Scientist: The target is a YkgJ family cysteine cluster protein from Desulfurococcaceae: MMRLAYKLSFVNFGDICSSCLQNCCKRFYSILLPDEEEEFNNVSFPIKTERGVIKCIGAYNGKQCPFLDENGRCTIYENRPLDCRLWPVMIYIDFKTRERIIYLDLECPAVRSGKIPVSIVKRIVEALKNLELSDEWLEKYTLAPWPNNLVEIGRFKK

The starting binder is: QNTLDKFIKFVDDEYKMDKLFKSLYKYHKKYGYDIDDDDDLSDDVERILYIIFYVRFGDDDDDNIEEDFEIFKKKFLKKFKKYKKKKRK

In silico complex, binder last:
């Protein structure tokens, strides 16, 4: 079975991220899908949420992502988890309405500078409307602690 | 329904516009950009607005997307000026 992340294989921000002074692989962790957990088991760590534990990779406990090289590039770029391909796009679930809300995070310097490729962002949003993401996973993803400044860019019901 | 109709409905939705204003105002306060120009938008705010406009309302077949964005920007700026004055008081 193909991993869900590979449906976003078109996502390539290339030199935008490697030249970014606020490199996200130094600052943030990504949340793994269930189908990603086995591959990353040796480097993942648990994050506790109100709805259960979710496994993550990336920057944690004052250490940068283990896959970040000295040039600011990801050594597993073509095998990135879904969440690493999404950001600065995020998808939450509204616990009351059960709608899925797609956000753009203004904490991304490429968003703030307008350098982010808008056509790629739009393709991510459309792909998210067609991905088979479980409500259970999205609840944990939504509840994971994250400092952000989010602007809604899409909304749908499954 | 064309791109213009979609974003007019969005701009006329007071709740959605208020949420967008809050996010952009939070951005301004955090990063210190000059968002206080009542007669214009900073380049950074305009770039962010274009991303939002394109992603939410854009159509790859819209030959008039730049013109449609200018209409959206004018409507946004008019309402954002009122929002900024309200926050200063």
């Amino acid at each position: 079975m193909m991993r869900l992340a590979y449906k976003l294989s078109f996502v390539n921000f290339g030199d935008i991220c490697s030249s970014c002074l606020q490199n996200c692989c130094k600052r943030f962790y990504s949340i793994l899908l269930p189908d990603e957990e086995e591959e990353f088991n040796n480097v993942s760590f648990p994050i506790k949420t109100e709805r259960g534990v979710i496994k993550c990779i990336g920057a944690y406990n004052g250490k940068q992502c283990p896959f970040l090289d000295e040039n600011g590039r990801c050594t597993i770029y073509e095998n990135r988890p879904l969440d690493c391909r999404l950001w600065p796009v995020m998808i939450y679930i509204d616990f009351k309405t059960r709608e899925r809300i797609i956000y753009l995070d203004l904490e991304c310097p490429a968003v703030r500078s307008g350098k982010i490729p808008v056509s790629i962002v739009k393709r991510i949003v459309e792909a998210l409307k067609n991905l088979e993401l479980s409500d259970e996973w999205l609840e944990k993803y939504t509840l994971a602690p994250w400092p952000n400044n989010l602007v809604e860019i899409g909304r749908f019901k499954k | 329904q064309n791109t213009l109709d979609k974003f007019i409905k969005f701009v006329d939705d007071e709740y959605k516009m208020d949420k967008l204003f809050k996010s952009l105002y939070k951005y301004h306060k955090k990063y210190g950009y000059d968002i206080d120009d009542d007669d214009d938008l900073s380049d950074d705010v305009e770039r962010i607005l274009y991303i939002i406009f394109y992603v939410r309302f854009g159509d790859d077949d819209d030959d008039n997307i730049e013109e449609d964005f200018e209409i959206f920007k004018k409507k946004f700026l008019k309402k954002f000026k009122k929002y900024k004055k309200k926050k200063r008081k």

Colleague: All the structures and binding effects here come from computation, not experiment.

Scientist: What does Arg47→Tyr do in the binder's third helix?

Colleague: Predicted affinity rises, making this candidate the reference for further changes. Arg47 lay against target Ser113 and Gly114. Tyrosine keeps Gly114, reaches Val111 and hydrogen-bonds to the Ile116 backbone. A ring probably suits this largely nonpolar patch better than a charge.

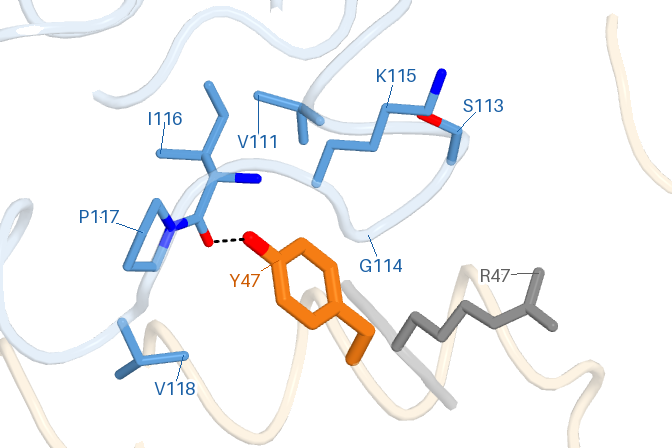
Arg47→Tyr near target Val111, Gly114 and Ile116, with the old side chain gray, the new one orange and target residues blue. Here and below, any dashes link polar atoms that lie close in one sampled model; the text goes by what most predictions agree on, which may be fewer bonds.

Scientist: And Tyr27→Phe/Arg56→Asp, in the second and third helices?

Colleague: Predicted binding is weaker, so the reference stays. Phe27 still rests on target Leu106 and Arg112, but Asp56 gives up arginine's salt bridge and backbone hydrogen bond with target Glu152. Either change could be responsible.

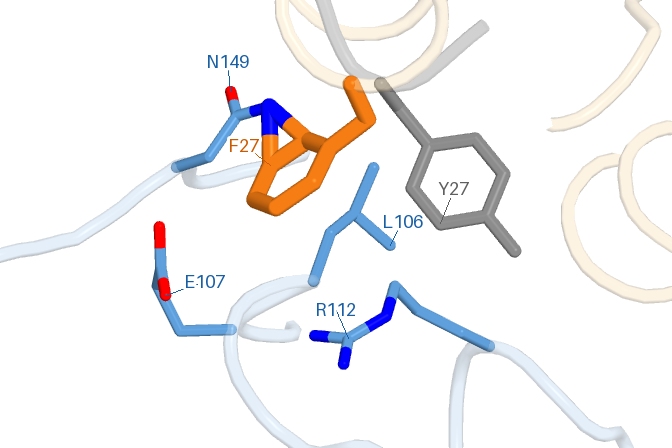
Tyr27→Phe beside target Leu106 and Arg112.

Scientist: What about Val55→Ala/Gly58→Phe, in the third helix and the following loop?

Colleague: That is expected to hurt. Val55 nestles among target Val121, Lys122, Val125 and Ile153, which alanine hardly reaches. Phe58 adds packing against target Lys122, but perhaps too little to compensate.

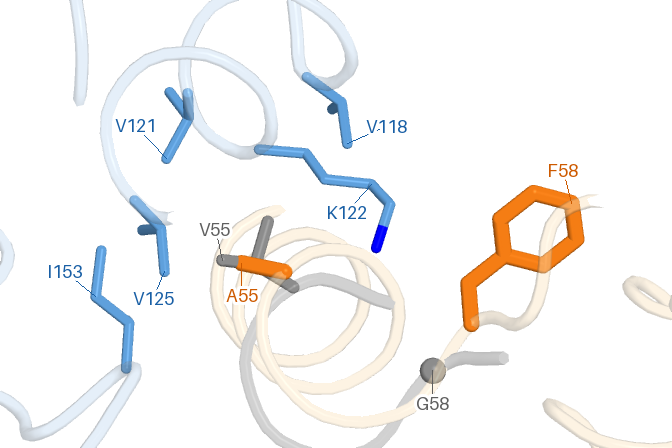
Val55→Ala/Gly58→Phe with target Val121, Lys122, Val125 and Ile153.

Scientist: How does Tyr31→Phe fare, in the second helix?

Colleague: Predicted affinity falls. The ring still leans on target Arg112, but the hydrogen bond to target Glu107 goes with the hydroxyl. That suggests this charged patch favors a ring with a polar tip.

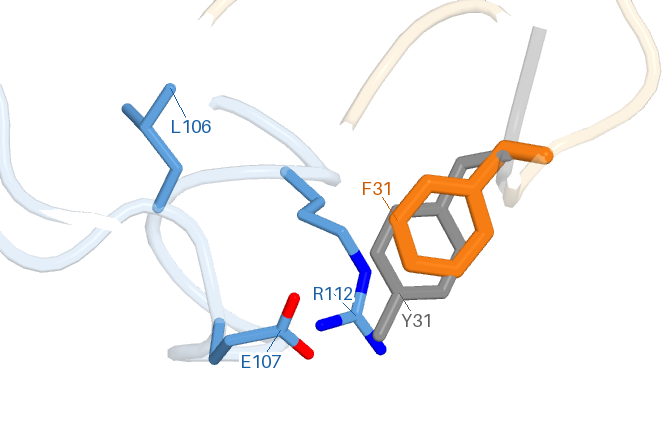
Tyr31→Phe next to target Glu107 and Arg112.

Scientist: And Tyr27→Phe by itself?

Colleague: Predicted affinity is lower. Both rings sit against target Leu106 and Arg112, so the contacts don't explain it, although the hydroxyl is the only chemical difference.

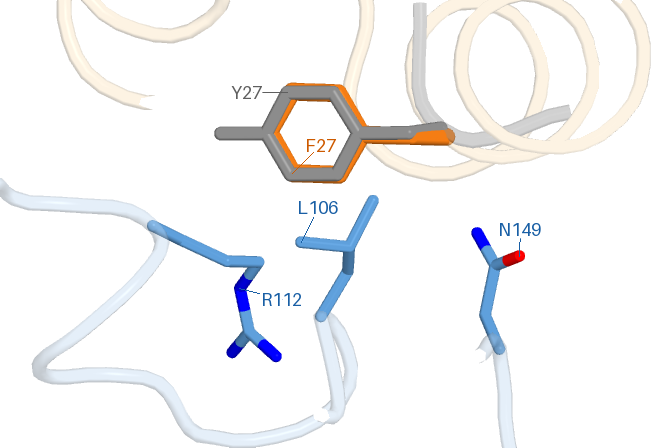
Tyr27→Phe with target Leu106, Arg112 and Asn149.

Scientist: What happens with Tyr47→Asn/Ile51→Gln/Arg56→Val, all in the third helix?

Colleague: Predicted binding is far weaker, and no reliable bound arrangement emerges. Tyr47 had covered target Val111 and Gly114, Ile51 had met target Leu104 and Val118, and Arg56 had paired with target Glu152. Polar amides plausibly suit those greasy surfaces poorly, but the individual effects can't be separated.

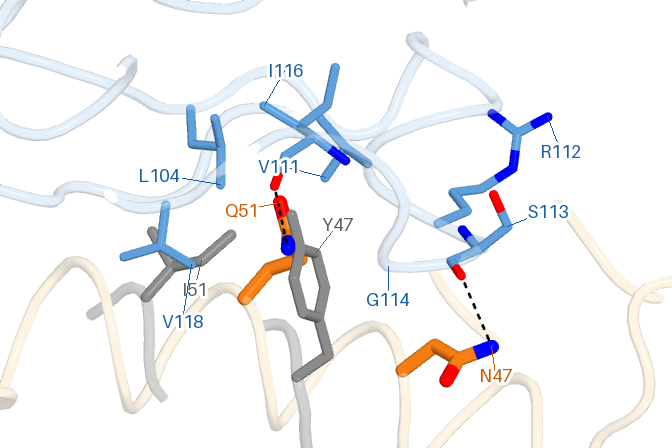
Tyr47→Asn/Ile51→Gln around target Leu104, Val111, Gly114 and Val118.

Scientist: Take Asp44→Pro/Ile48→Val/Arg56→Glu, in the same helix.

Colleague: Predicted affinity is higher, and this becomes the reference. Pro44 only grazes target Arg112, as aspartate did, and Val48 keeps isoleucine's contact with target Leu106. Glu56 has no lasting partner, so the salt bridge to target Glu152 appears dispensable. Binder Tyr54 gains packing on target Ser119, and binder Val55 a backbone hydrogen bond to target Lys122, though other contacts vanish. No single change can take the credit.

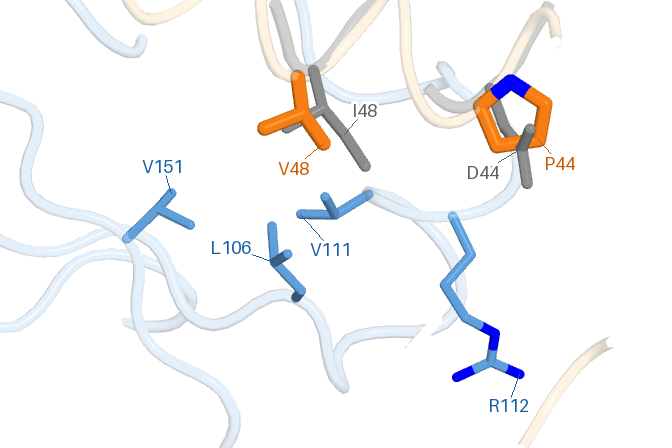
Asp44→Pro/Ile48→Val near target Leu106 and Arg112.

Scientist: What does Tyr27→Phe do in this new background?

Colleague: It is again expected to hurt, so tyrosine stays. Packing on target Leu106 and Arg112 persists, and binder Leu20 and Ile52 even regain target Val151. The contacts still offer no explanation.

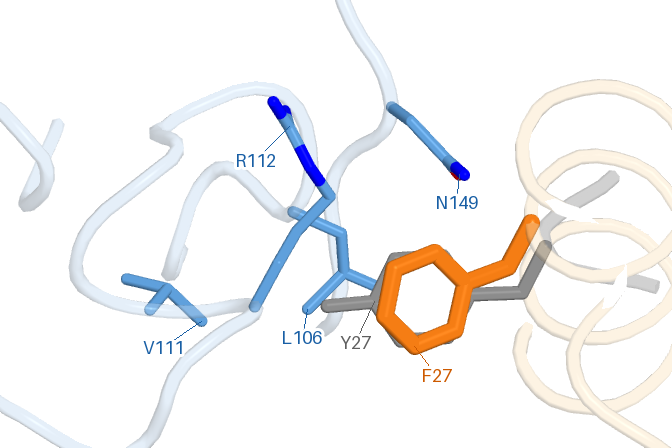
Tyr27→Phe among target Leu106, Val111 and Arg112.

Scientist: And Ile51→Ala?

Colleague: Predicted affinity falls sharply. Isoleucine, in the third helix, presses against target Leu104 and Val118, whereas alanine scarcely reaches either. The lone methyl group probably leaves a gap in the hydrophobic center of the interface.

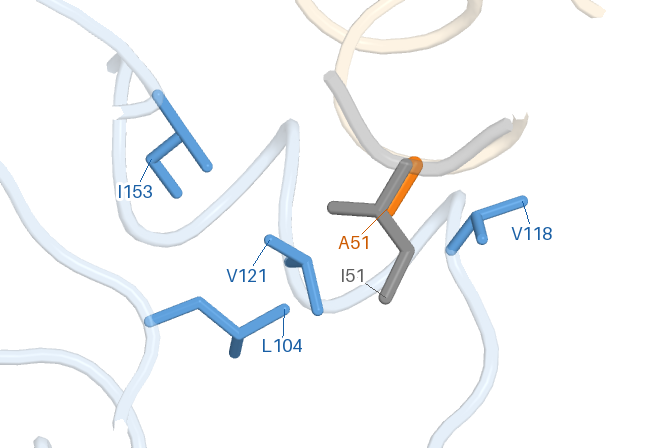
Ile51→Ala facing target Leu104 and Val118.

Scientist: How about Lys26→Asp/Tyr50→Lys, in the second and third helices?

Colleague: Predicted binding weakens. Lys26 touched target Asn149 and Tyr50 covered target Val118, and neither replacement holds a stable contact. Salt bridges appear from binder Lys19 to target Glu152 and binder Asp60 to target Lys122, but seemingly don't offset the losses.

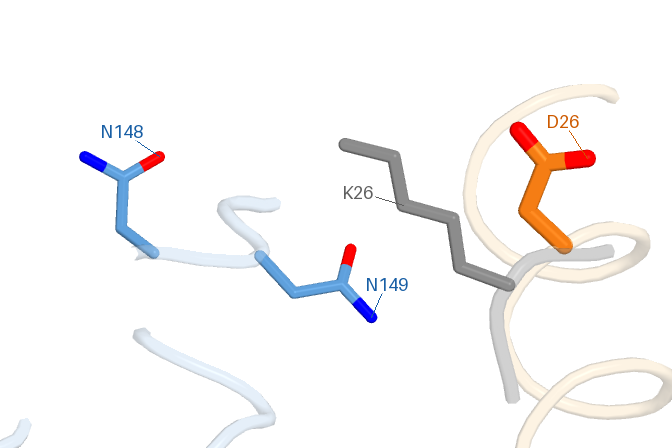
Lys26→Asp near target Asn148 and Asn149.

Scientist: What comes of Tyr33→Gln/Tyr47→Phe?

Colleague: The pair is expected to help, and it becomes the reference. Tyr33, in a loop, only brushed target Arg112, and glutamine makes no persistent contact. Phe47 gives up the hydrogen bond to target Ile116 but packs across Val111, Gly114, Ile116 and Val118. That broader nonpolar fit is a plausible cause, though the two changes come together.

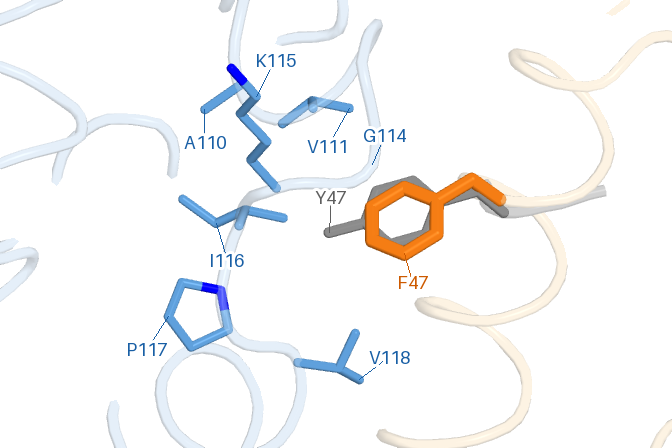
Tyr47→Phe against target Val111, Gly114, Ile116 and Val118.

Scientist: And Phe47→Gln/Val48→Ala?

Colleague: Predicted affinity is lower. Of the ring's target partners, glutamine keeps only Gly114, while Ala48 loses most of valine's contact with target Leu106. Both changes remove nonpolar surface, which probably explains the decline.

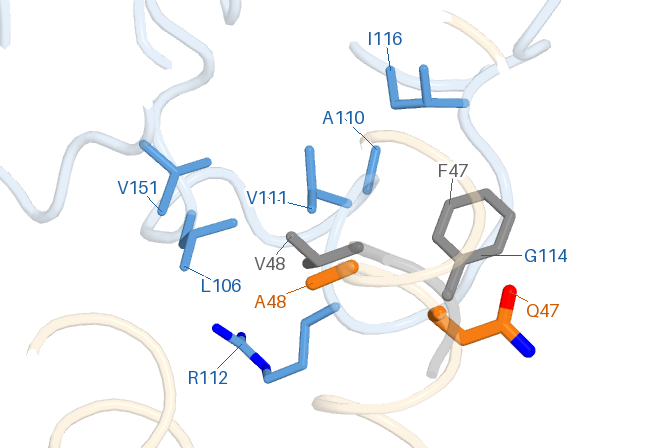
Phe47→Gln/Val48→Ala with target Leu106, Val111, Gly114 and Ile116.

Scientist: What about Gln33→Tyr/Tyr54→Glu?

Colleague: That is expected to hurt. Neither residue at 33 engages the target consistently. Tyr54, in the third helix, spans target Val118, Ser119 and Lys122, while glutamate retains only Val118, making it the likelier cause.

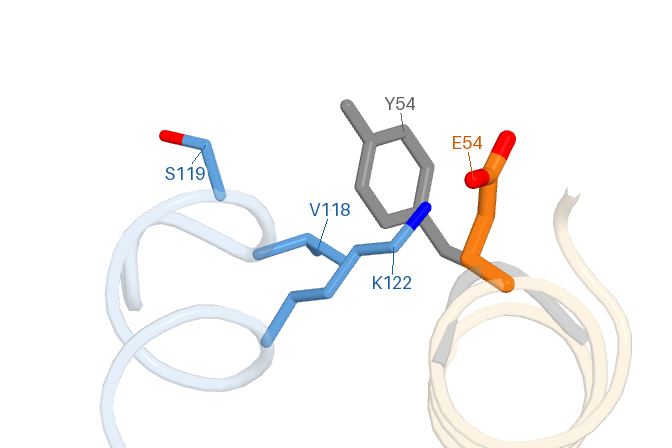
Tyr54→Glu beside target Val118, Ser119 and Lys122.

Scientist: How does Lys26→Met/Val55→Tyr turn out?

Colleague: Predicted affinity is much lower, with no dependable placement of the binder. Lys26 was only skimming target Asn149, whereas Val55 sat against target Lys122 and Val125. Tyrosine may be too bulky there, although methionine could contribute.

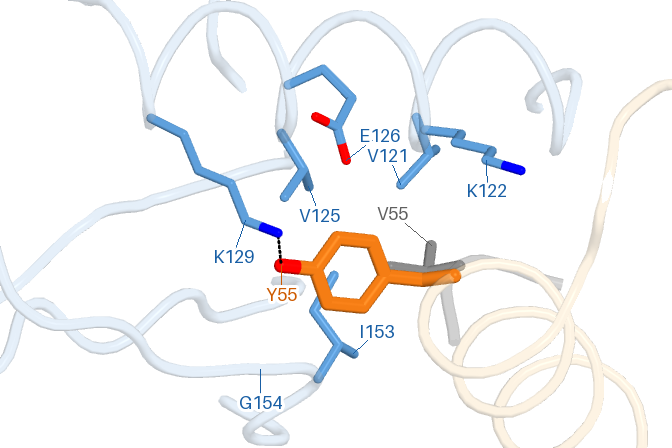
Val55→Tyr near target Val121, Lys122, Val125 and Ile153.

Scientist: And Ser23→Glu/Lys30→Glu/Phe47→Leu?

Colleague: Predicted binding is much weaker. In the second helix, Glu23 trades serine's hydrogen bond to the target's Leu150 backbone for one to the Glu152 backbone. Glu30 replaces a salt bridge to target Glu107 with a likely repulsion. Leu47 touches target Ser113 and Gly114, leaving the ring's hydrophobic partners behind. Binder Tyr27 also loses a hydrogen bond it makes to the target's Leu106 backbone in the reference. Several of these losses may add up.

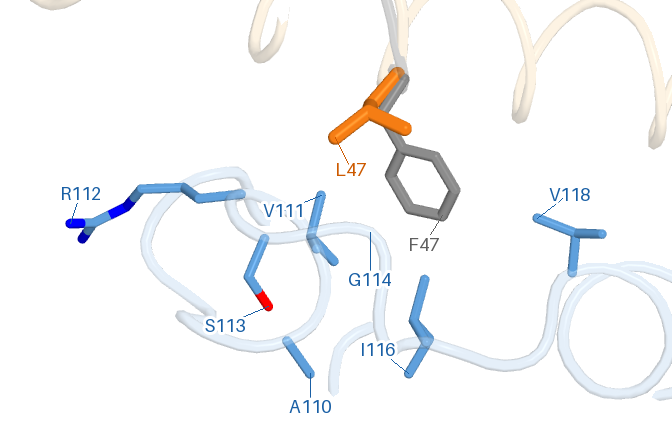
Phe47→Leu near target Val111, Ser113, Gly114 and Ile116.

Scientist: What does Tyr54→Glu do alone?

Colleague: Predicted affinity falls, so this change is costly even without tyrosine at 33. Packing on target Ser119 and Lys122 disappears, as does binder Val55's backbone hydrogen bond to Lys122. Glutamate forms no salt bridge with that lysine, suggesting the ring's broad surface is worth more than an opposite charge.

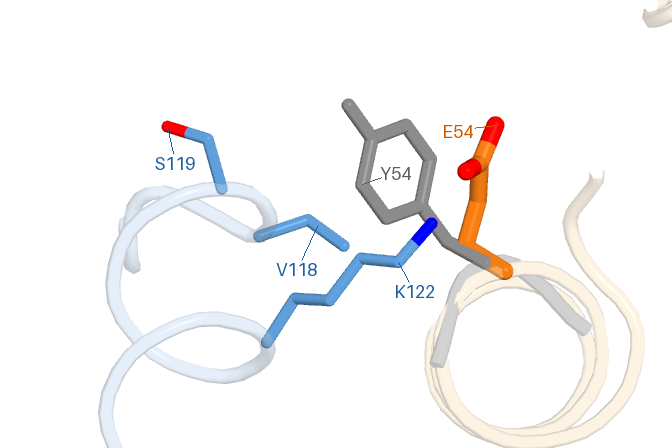
Tyr54→Glu with target Val118, Ser119 and Lys122.

Scientist: What about Leu20→Met/Ile51→Leu/Tyr54→Arg?

Colleague: Predicted binding is weaker. Met20, in the second helix, loosens leucine's contact with target Val151. Leu51 keeps target Leu104 but shifts from Val118 to Val121. Arg54 keeps target Val118 and makes a backbone hydrogen bond to Lys122, yet loses the ring's wider packing. Shape may matter as well as hydrophobicity, but no change is isolated here.

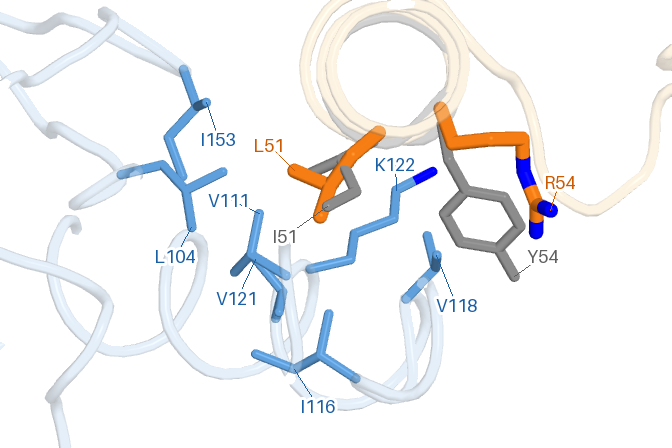
Ile51→Leu/Tyr54→Arg among target Leu104, Val118, Val121 and Lys122.

Scientist: And Ser23→His/Tyr31→Phe/Phe47→Leu?

Colleague: Predicted affinity falls steeply. His23 preserves the hydrogen bond to the target's Leu150 backbone and adds contact with Val151. However, Phe31 cannot make tyrosine's hydrogen bonds to target Glu107 and Arg112, and Leu47 misses target Ile116 and Val118. The loss at 31 echoes the earlier single change, and reduced coverage at 47 may compound it.

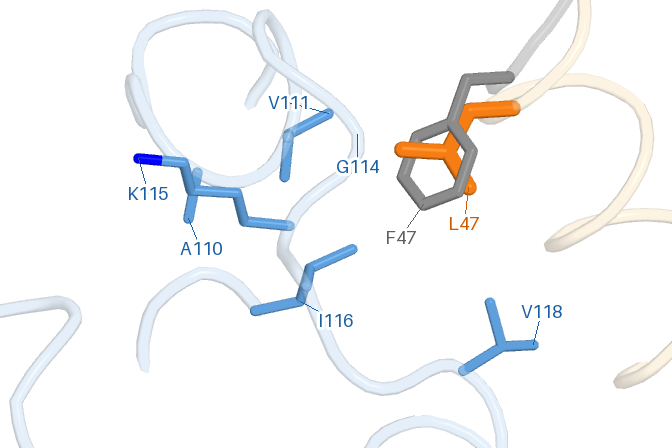
Phe47→Leu beside target Val111, Gly114, Ile116 and Val118.

Scientist: Which candidate is best overall?

Colleague: The one carrying Tyr33→Gln/Asp44→Pro/Arg47→Phe/Ile48→Val/Arg56→Glu relative to the start. Its predicted binding is far stronger than the starting binder's, and its interface is modelled with confidence. Its sequence is: QNTLDKFIKFVDDEYKMDKLFKSLYKYHKKYGQDIDDDDDLSDPVEFVLYIIFYVEFGDDDDDNIEEDFEIFKKKFLKKFKKYKKKKRK

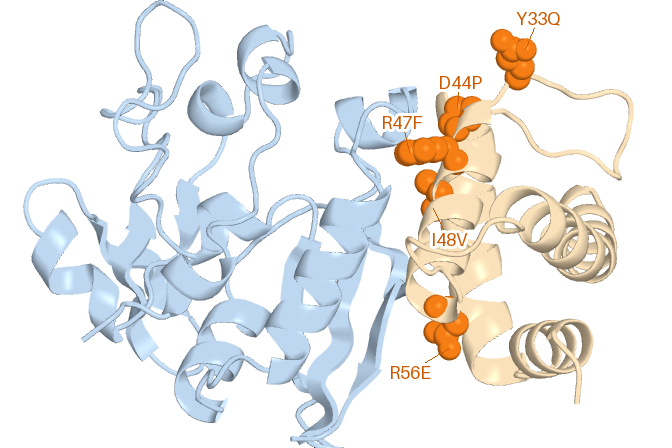
The whole final complex, with the target pale blue, the binder pale orange and side chains that differ from the start as orange spheres.

Scientist: So what does this target want from a binder?

Colleague: The predictions favor a third helix that covers the target's hydrophobic surface. That means an aromatic ring at binder position 47 over target Val111, Gly114 and Ile116, isoleucine at 51 against target Leu104 and Val118, and tyrosine at 54 along target Val118, Ser119 and Lys122. With less direct evidence, they favor tyrosine at 50 and compact valines at 48 and 55.

On the binder's second helix, they favor tyrosines at 27 and 31, whose hydroxyls can serve the target region around Leu106, Glu107 and Arg112. Binder Lys30 complements target Glu107, while binder Leu20 and Ser23 meet target Val151 and Leu150, though these three are only changed in combinations.

They argue against removing either hydroxyl, shrinking Ile51 or putting glutamate at 54. Combined changes also caution against small polar residues or leucine at 47, alanine or tyrosine at 55, and a negative charge at 30.